Reshaping a minibinder against a bacterial PPC domain-containing protein

The target is a bacterial PPC domain-containing protein with this sequence: MKKYMGYEFGRFMILNLKRDDLLLETIEKELKKSGIKNALLTSAIGSLQKVVLHRVVGTGREPEDEFVTLEKPMELASLQGMVLDGKAHFHMVVSDVEQSYTGHLEPGTKVLYLGEVSLVELKGVSLTREKNEDNIGMIVEKEEEN

The starting design is a helical minibinder of 85 residues: SSRQIEQAQEYFNDLLDIAERYRENGSPEEMEFIADQIMDAIERVIHQVKRLAEDGDEDAQEVLDEMTERYDDVKEEFKEVIKNN

Structure prediction before any mutation:
């Protein structure tokens, strides 16, 4: 286990996404435009017309995943995670009229009617993710040369 | 499994379609940003297929070779567009 501590939040960002907006891409784009590199996702809900996610299907040392594409009306019930070094790592729960699906949010996920997303900037940290020997992205401190 | 390969191919093609749409209609800033996101996603898909090929799946190896070639072409196309804008 590794621990990283911060003591201050910065700006809030609220995004109101509309039909055909790409969920993950829009979030990362708006953070980059604002110069926010590290953020906590505080809330996300809405409706989606297309969901792309990946999920774990194995128990070996290196993760084994599958990609799932769903093109149907779906509710975005939950989105959780952090943006570090400008890269989002979010897990989601979505549902159609019959069941729920859970996994890692991937590009290509698209809004149906609306999306409401809020984030808060994390200050006092400089973090990124690096693959370890098992190809698992672990949080590490970002090295600065300046 | 052949299901995992088919899912990976479907998503790979979706990512190429997204990239094409932005290449045709996006601003230079959108193009650079989308290229970065799409490239990262494509690399994750290729890595998943590479793992299946390393486990001895001959169909996965064929798909991996095809994906890798198409990915190299897409990288070059984005470099050309960004460089010319």
């Amino acid at each position: 286990m590794k621990k990283y501590m911060g003591y201050e939040f910065g700006r809030f960002m609220i995004l109101n996404l509309k039909r055909d907006d790409l969920l993950l891409e829009t979030i990362e784009k708006e953070l980059k435009k604002s110069g926010i590199k590290n953020a906590l996702l505080t809330s996300a809900i809405g409706s989606l017309q297309k969901v792309v996610l990946h999920r774990v299907v194995g128990t070996g040392r290196e993760p084994e995943d599958e990609f799932v594409t769903l093109e149907k009306p779906m509710e975005l019930a939950s989105l959780q995670g952090m943006v570090l070094d400008g890269k989002a790592h979010f897990h989601m729960v979505v549902s159609d009229v019959e069941q729920s699906y859970t996994g890692h949010l991937e590009p290509g996920t698209k809004v149906l009617y609306l999306g409401e997303v809020s984030l808060v900037e994390l200050k006092g940290v400089s973090l990124t993710r690096e693959k370890n020997e098992d190809n698992i992205g672990m949080i590490v401190e970002k090295e600065e040369e300046n | 499994s052949s299901r995992q390969i088919e899912q990976a191919q479907e998503y790979f093609n979706d990512l190429l379609d997204i990239a094409e749409r932005y290449r045709e209609n996006g601003s230079p800033e959108e193009m650079e940003f989308i290229a970065d996101q799409i490239m990262d996603a494509i690399e994750r898909v290729i890595h998943q297929v590479k793992r299946l090929a390393e486990d001895g799946d001959e169909d996965a190896q064929e798909v991996l070779d095809e994906m890798t070639e198409r990915y190299d072409d897409v990288k070059e196309e984005f470099k050309e567009v960004i460089k010319n804008n």

All structures and outcomes here come from computational prediction, and real binding may differ.

The binder presents two helices to the target. Helix 1 lays Y11 against target strand residues V52 and F67 and loop residues E106 and P107. Helix 2 runs from a target helix bearing E25, E28, K29 and K32, past target K87 and F67, to the loop at target E62 to E64. Each step changes the incumbent, the best design so far, and is judged against it.

Step 1. Binder Q48, in helix 2, touches target D65 and F67 and hydrogen-bonds to the D65 backbone. Does Q48M make a better or a worse binder?

Prediction: Neither; it stays comparable, and the incumbent remains. Methionine keeps only the F67 contact, so the hydrogen bond seems dispensable.

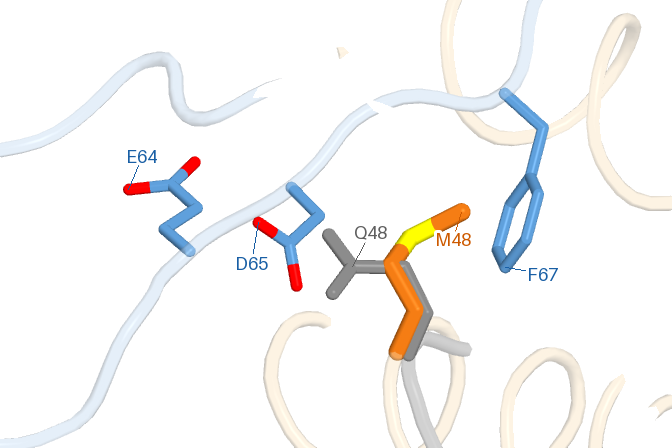
Q48M beside target E64, D65 and F67, with the old side chain gray, the new one orange and target residues blue. Each close-up shows one of several predicted models, with close polar atoms joined by dashes; the text counts only contacts that most of the models share.

Step 2. Binder L15 grazes target P107, D36 pairs with target K87, and Q37 touches target E25 and hydrogen-bonds to E28. Would L15M, D36E and Q37Y improve on the incumbent?

Prediction: No, a major setback. No reliable bound arrangement emerges. Longer side chains may crowd helix 2, but no single change can be blamed.

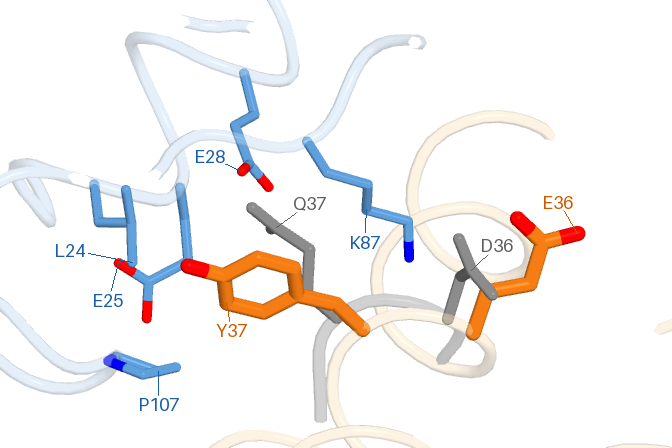
Q37Y and D36E with target L24, E25, E28, K87 and P107.

Step 3. Binder S27 lies in a loop without a lasting target contact, while F33 rests on target E28, K29 and K32. Do S27D and F33Y diminish binding?

Prediction: No, it is enhanced, and both changes carry forward. Y33 trades target E28 for K33, and binder E30 now packs against target K29. D27 makes no stable contact, though its charge may suit the lysine-rich helix. Either change could be responsible.

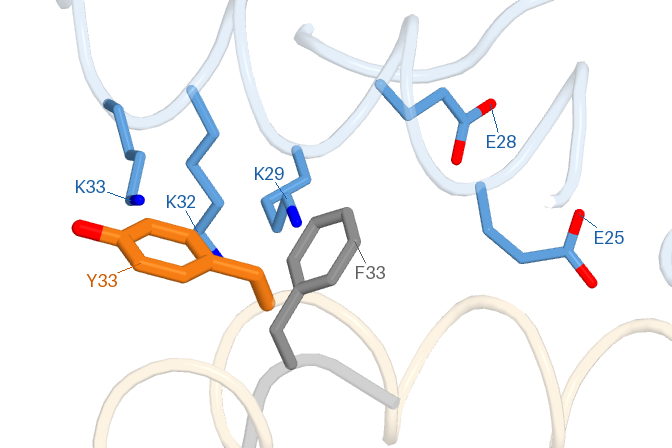
F33Y with target E25, E28, K29, K32 and K33.

Step 4. Binder R44, midway along helix 2, forms a salt bridge with target E106. Is R44V better or worse?

Prediction: Far worse, with no dependable placement on the target. Valine has neither arginine's charge nor its reach, which suggests this pairing anchors the interface.

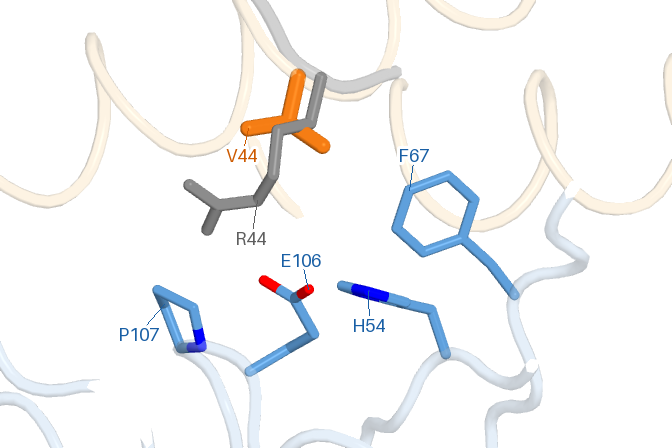
R44V with target H54, F67, E106 and P107.

Step 5. Binder E30 packs and pairs with target K29, and R44 pairs with target E106. Would adopting E30A and R44Q help?

Prediction: No, a severe setback; the binder cannot be placed with confidence. Both salt bridges are removed at once, but the result fits a need for positive charge at 44, which polar glutamine lacks.

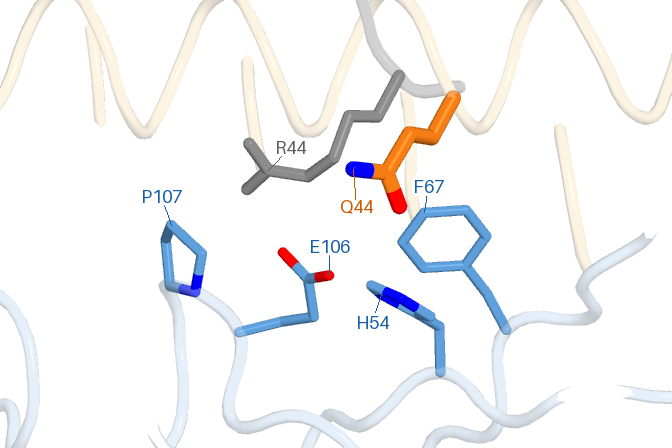
R44Q with target H54, F67, E106 and P107.

Step 6. Binder E30 pairs with target K29, and I34 leans on target E25. Is binding diminished by E30G and I34M?

Prediction: Yes, diminished. G30 hardly reaches K29, and both M34 and binder Q37 lose E25. Binder D27 takes over the K29 salt bridge and Y33 meets target E28, apparently without compensating. Glycine may also loosen the helix.

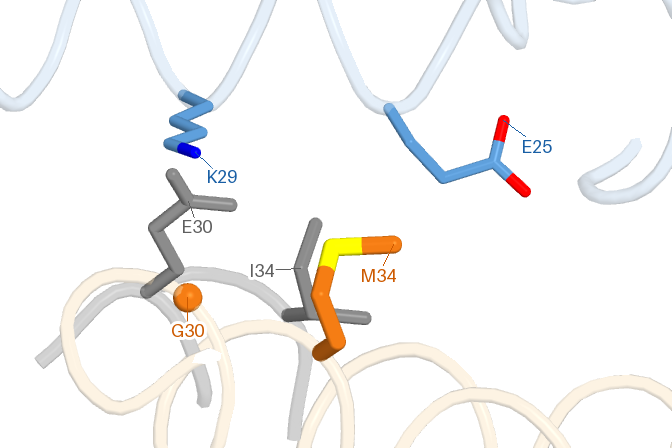
E30G and I34M with target E25 and K29.

Step 7. Binder Q4 hydrogen-bonds to target E64. Binder R51 lies against target E62 and E64 and hydrogen-bonds to the backbone of E62 and P63. Are Q4K and R51Y together better or worse?

Prediction: Worse. K4 gains a salt bridge to E64, but Y51 keeps only the E64 packing. The lost backbone bonds are a plausible cost, though the changes are not separated.

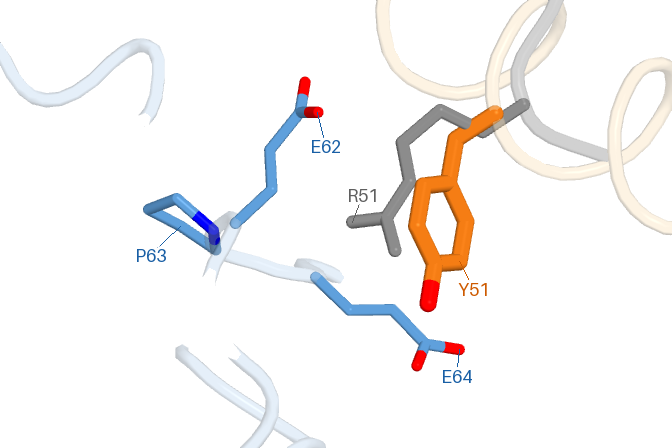
R51Y with target E62, P63 and E64.

Step 8. Binder D40, in helix 2, forms a salt bridge with target K87. Would switching to D40Y be an improvement?

Prediction: No, a setback. Tyrosine only brushes K87, so a bulky neutral ring seems a poor substitute for a small acid here.

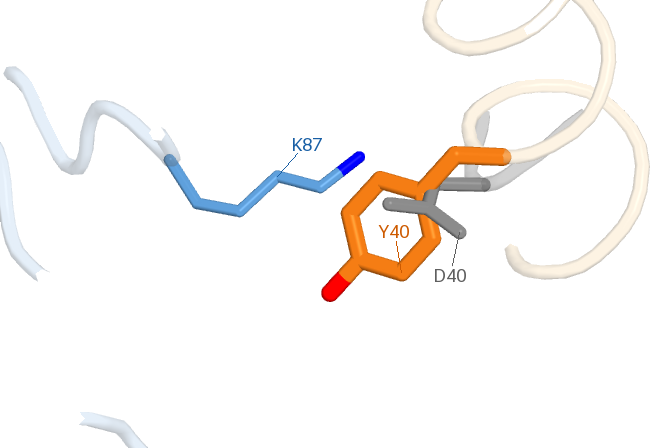
D40Y beside target K87.

Step 9. Binder D55, late in helix 2, has no lasting target contact. Does D55K diminish binding?

Prediction: No, it is about the same, and the incumbent stays. Lysine forms a salt bridge with target E64, but such a pair at the rim may gain little in competition with water.

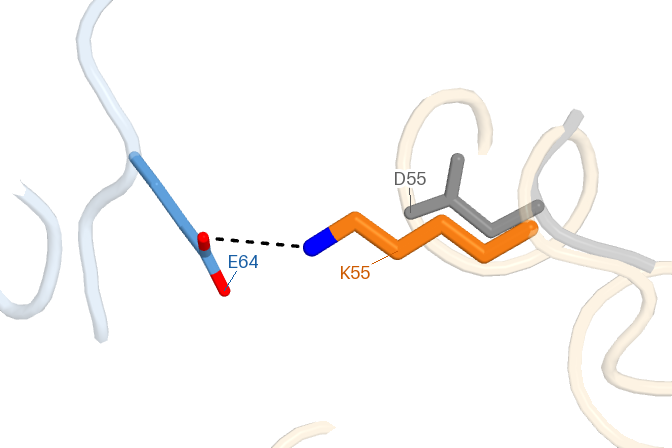
D55K beside target E64.

Step 10. Binder I18, in helix 1, skims target L22, E25 and G108, while Y33 lies on target K29, K32 and K33. Do I18M and Y33F make a better or a worse binder?

Prediction: A better one, and the new incumbent. M18 settles on target P107 and G108, and the restored F33 regains target E28. Binder R21 no longer sits near the like-charged target K110, though I34 leaves target E25. Flexible methionine may fit the loop more closely, but its effect is not isolated.

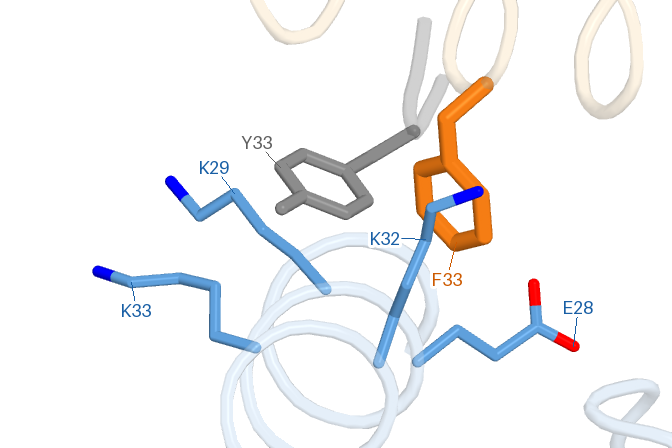
Y33F with target E28, K29, K32 and K33.

Step 11. Binder D55 still has no steady partner. Would D55K improve this incumbent?

Prediction: No, it is a lateral change and is not kept. The salt bridge to target E64 forms again, with no clear benefit.

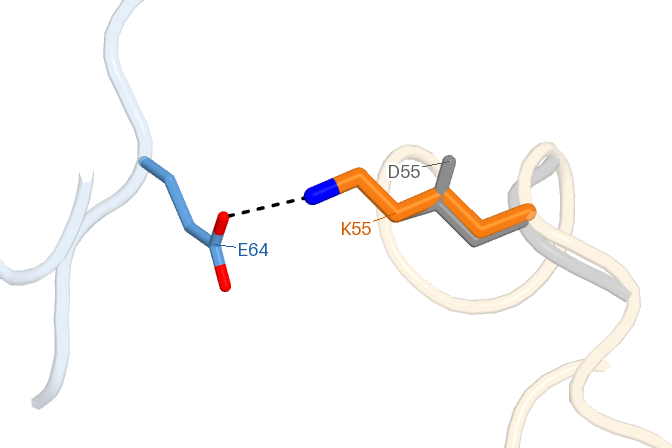
D55K next to target E64.

Step 12. Binder Y11 touches target V52, F67 and E106 and hydrogen-bonds to the P107 backbone. Binder E30 rests on target K29, and A41 on P107. Do Y11I, E30Y and A41R diminish binding?

Prediction: Yes, sharply, leaving no credible complex. Losing the tyrosine or forcing arginine into alanine's space could each explain it, and E30Y may contribute.

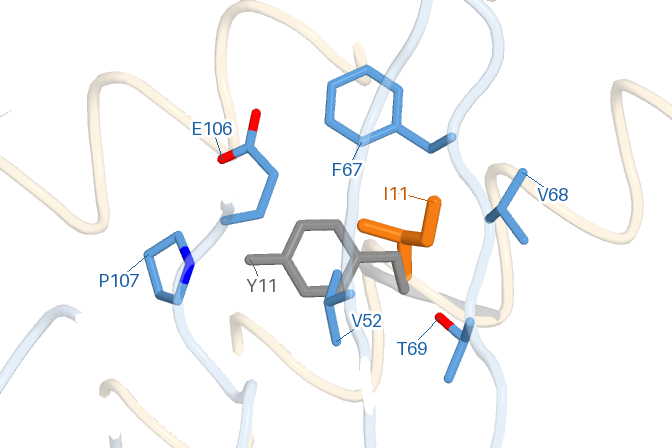
Y11I with target V52, F67, V68, T69, E106 and P107.

Step 13. Binder Q37 touches target E25 and hydrogen-bonds to E28. Is Q37I better or worse?

Prediction: Better, and it carries forward. Isoleucine gives up the hydrogen bond, keeps E25 and adds target P107. Compact nonpolar packing against proline probably suits this spot. Tyrosine, tried alongside other changes in step 2, may have been too large.

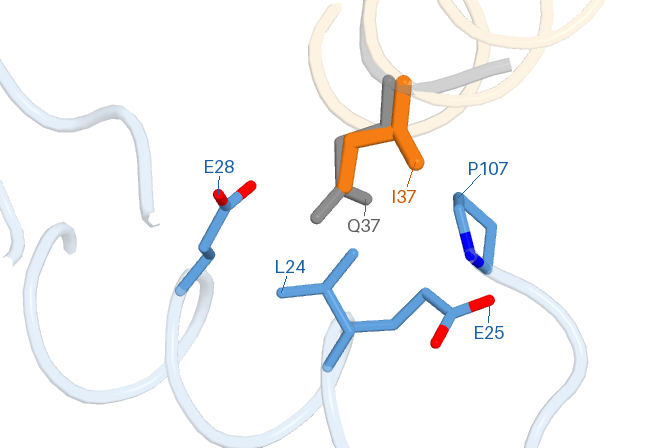
Q37I with target L24, E25, E28 and P107.

Step 14. Binder Q7 rests on target F67, while D55 and helix 3 residue E76 have no stable target contacts. Would Q7G, D55K and E76Q improve on the incumbent?

Prediction: Yes, an improvement, and all three are kept. G7 scarcely meets F67, K55 pairs with target E64, and Q76 still has no partner. Binder E10 gains target T69, while D40 loses its bridge to target K87. Glycine might let helix 1 settle differently, but the contacts do not clearly explain the gain.

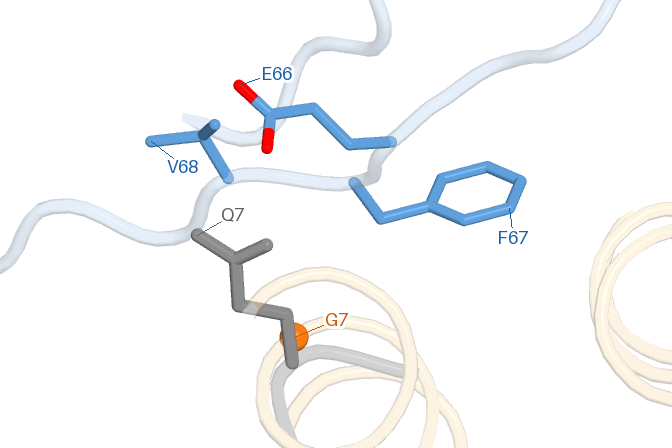
Q7G with target E66, F67 and V68.

Step 15. Binder Y11 still contacts target V52, F67, E106 and the P107 backbone. Does Y11S diminish binding?

Prediction: Yes, diminished, even though binder D40 regains target K87. Serine retains only F67. It has a hydroxyl, but apparently needs the ring to fill the site and reach the backbone.

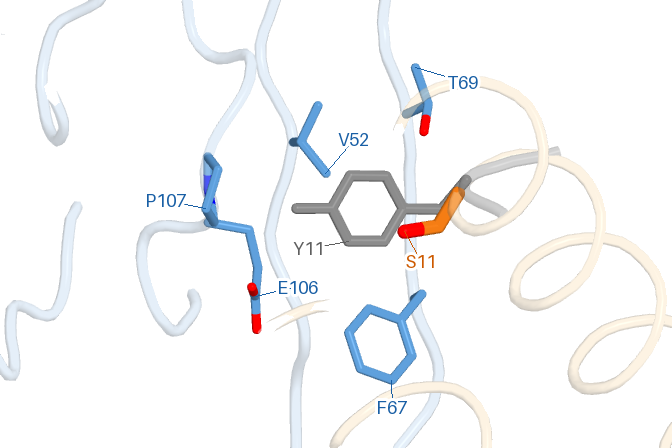
Y11S with target V52, F67, T69, E106 and P107.

Step 16. Binder Y11 holds those same contacts, F33 lies on target E28, K29 and K32, and K55 pairs with target E64. Are Y11L, F33M and K55R better or worse?

Prediction: Worse. L11 keeps V52 and F67 but loses E106 and the backbone bond. M33 shifts from E28 to target K33, and R55 preserves the salt bridge. Binder Y22 and D36 also lose their partners, while some packing appears elsewhere. The result fits a preference for tyrosine at 11 without proving it.

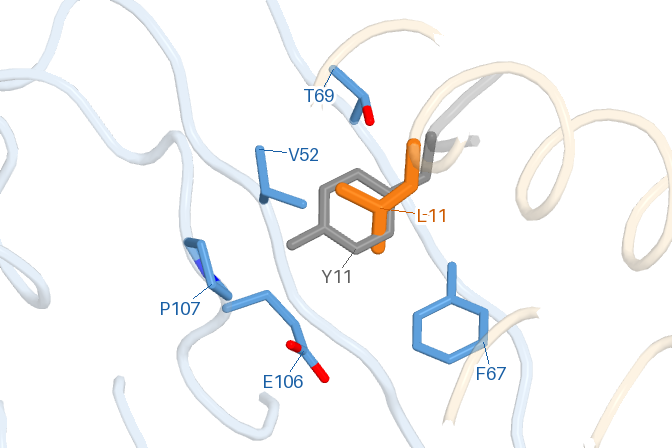
Y11L with target V52, F67, T69, E106 and P107.

Step 17. Binder E10 touches target T69 near the like-charged E71, A41 sits on target P107, and L52 grazes target E64. Would E10D, A41M and L52F be an improvement?

Prediction: No, a large setback. D10 and F52 make no lasting contacts, while M41 spreads over target F67, E106 and P107. Binder D36 loses target K87, and H47 its hydrogen bonds to target E62 and N135. Methionine may wedge helix 2 out of position despite touching more.

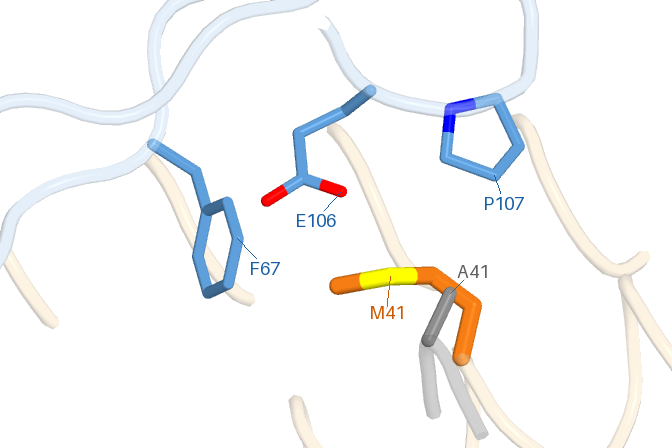
A41M with target F67, E106 and P107.

Step 18. Binder Y22 touches target L22, and V45 touches target F67. Binder R51 packs and pairs with target E62 and hydrogen-bonds to the P63 backbone. Do Y22F, V45W and R51I diminish binding?

Prediction: Yes, greatly. F22 slips off L22, W45 hardly meets F67, and I51 merely leans on E62. Tryptophan may not fit, and isoleucine cannot make arginine's polar bonds, but their shares are unknown.

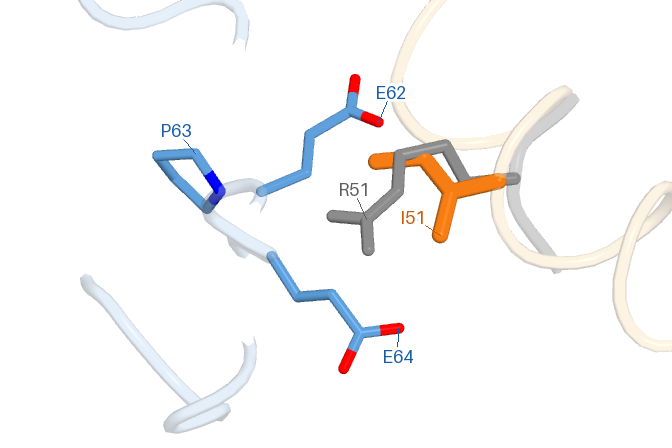
R51I with target E62, P63 and E64.

Step 19. Binder Q4 hydrogen-bonds to target E64 and touches E66. Binder D14 pairs with target K50 near E71, and K55 pairs with E64. Are Q4H, D14E and K55N better or worse?

Prediction: Worse. H4 touches target V57 and hydrogen-bonds to E66, E14 keeps the K50 bridge, and N55 has no steady partner. Both links to E64 vanish and binder E10 leaves target T69, losses that may outweigh the new contacts.

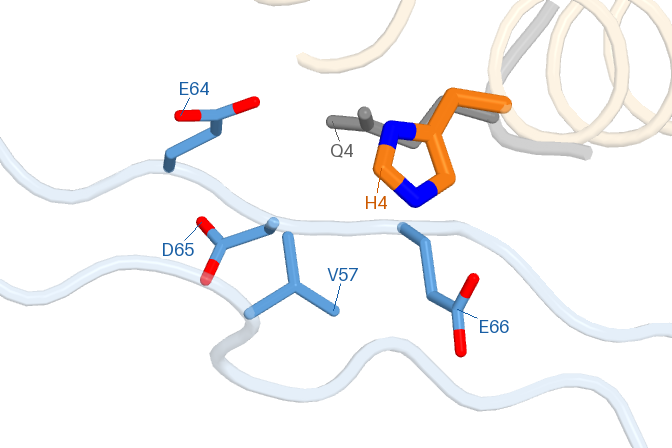
Q4H with target V57, E64, D65 and E66.

The best design is the incumbent from step 14, predicted to bind far better than the start, with a confidently modelled interface. It carries Q7G, I18M, S27D, Q37I, D55K and E76Q: SSRQIEGAQEYFNDLLDMAERYRENGDPEEMEFIADIIMDAIERVIHQVKRLAEKGDEDAQEVLDEMTERYDDVKQEFKEVIKNN

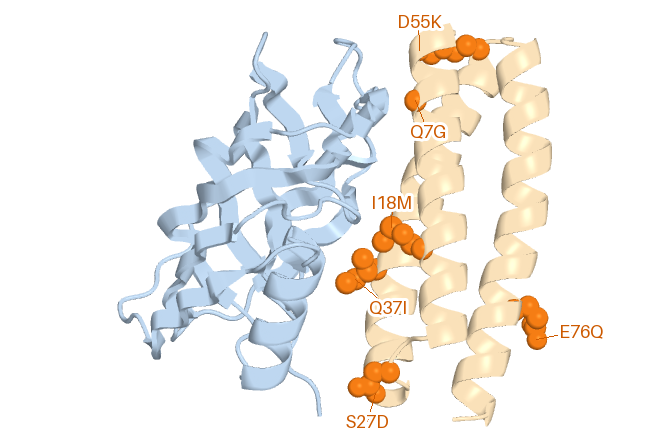
The final complex, with the target pale blue, the binder pale orange and side chains that differ from the start as orange spheres.

The predictions favor a binder that covers target F67 and P107 and pairs with the charges around them. Single changes support tyrosine at binder 11 for packing and a backbone hydrogen bond, arginine at 44 for target E106, isoleucine at 37 against target P107, and aspartate over tyrosine at 40. Position 48 tolerates methionine, and lysine at 55 adds little alone.

Grouped changes suggest, less firmly, methionine at binder 18 by target G108, acids at 27 and 30 and an aromatic ring at 33 for the lysine-rich target helix, and arginine at 51 for the acidic loop. The predictions argue against shrinking Y11, neutralizing R44 and, more tentatively, placing bulky side chains at 41 or 45.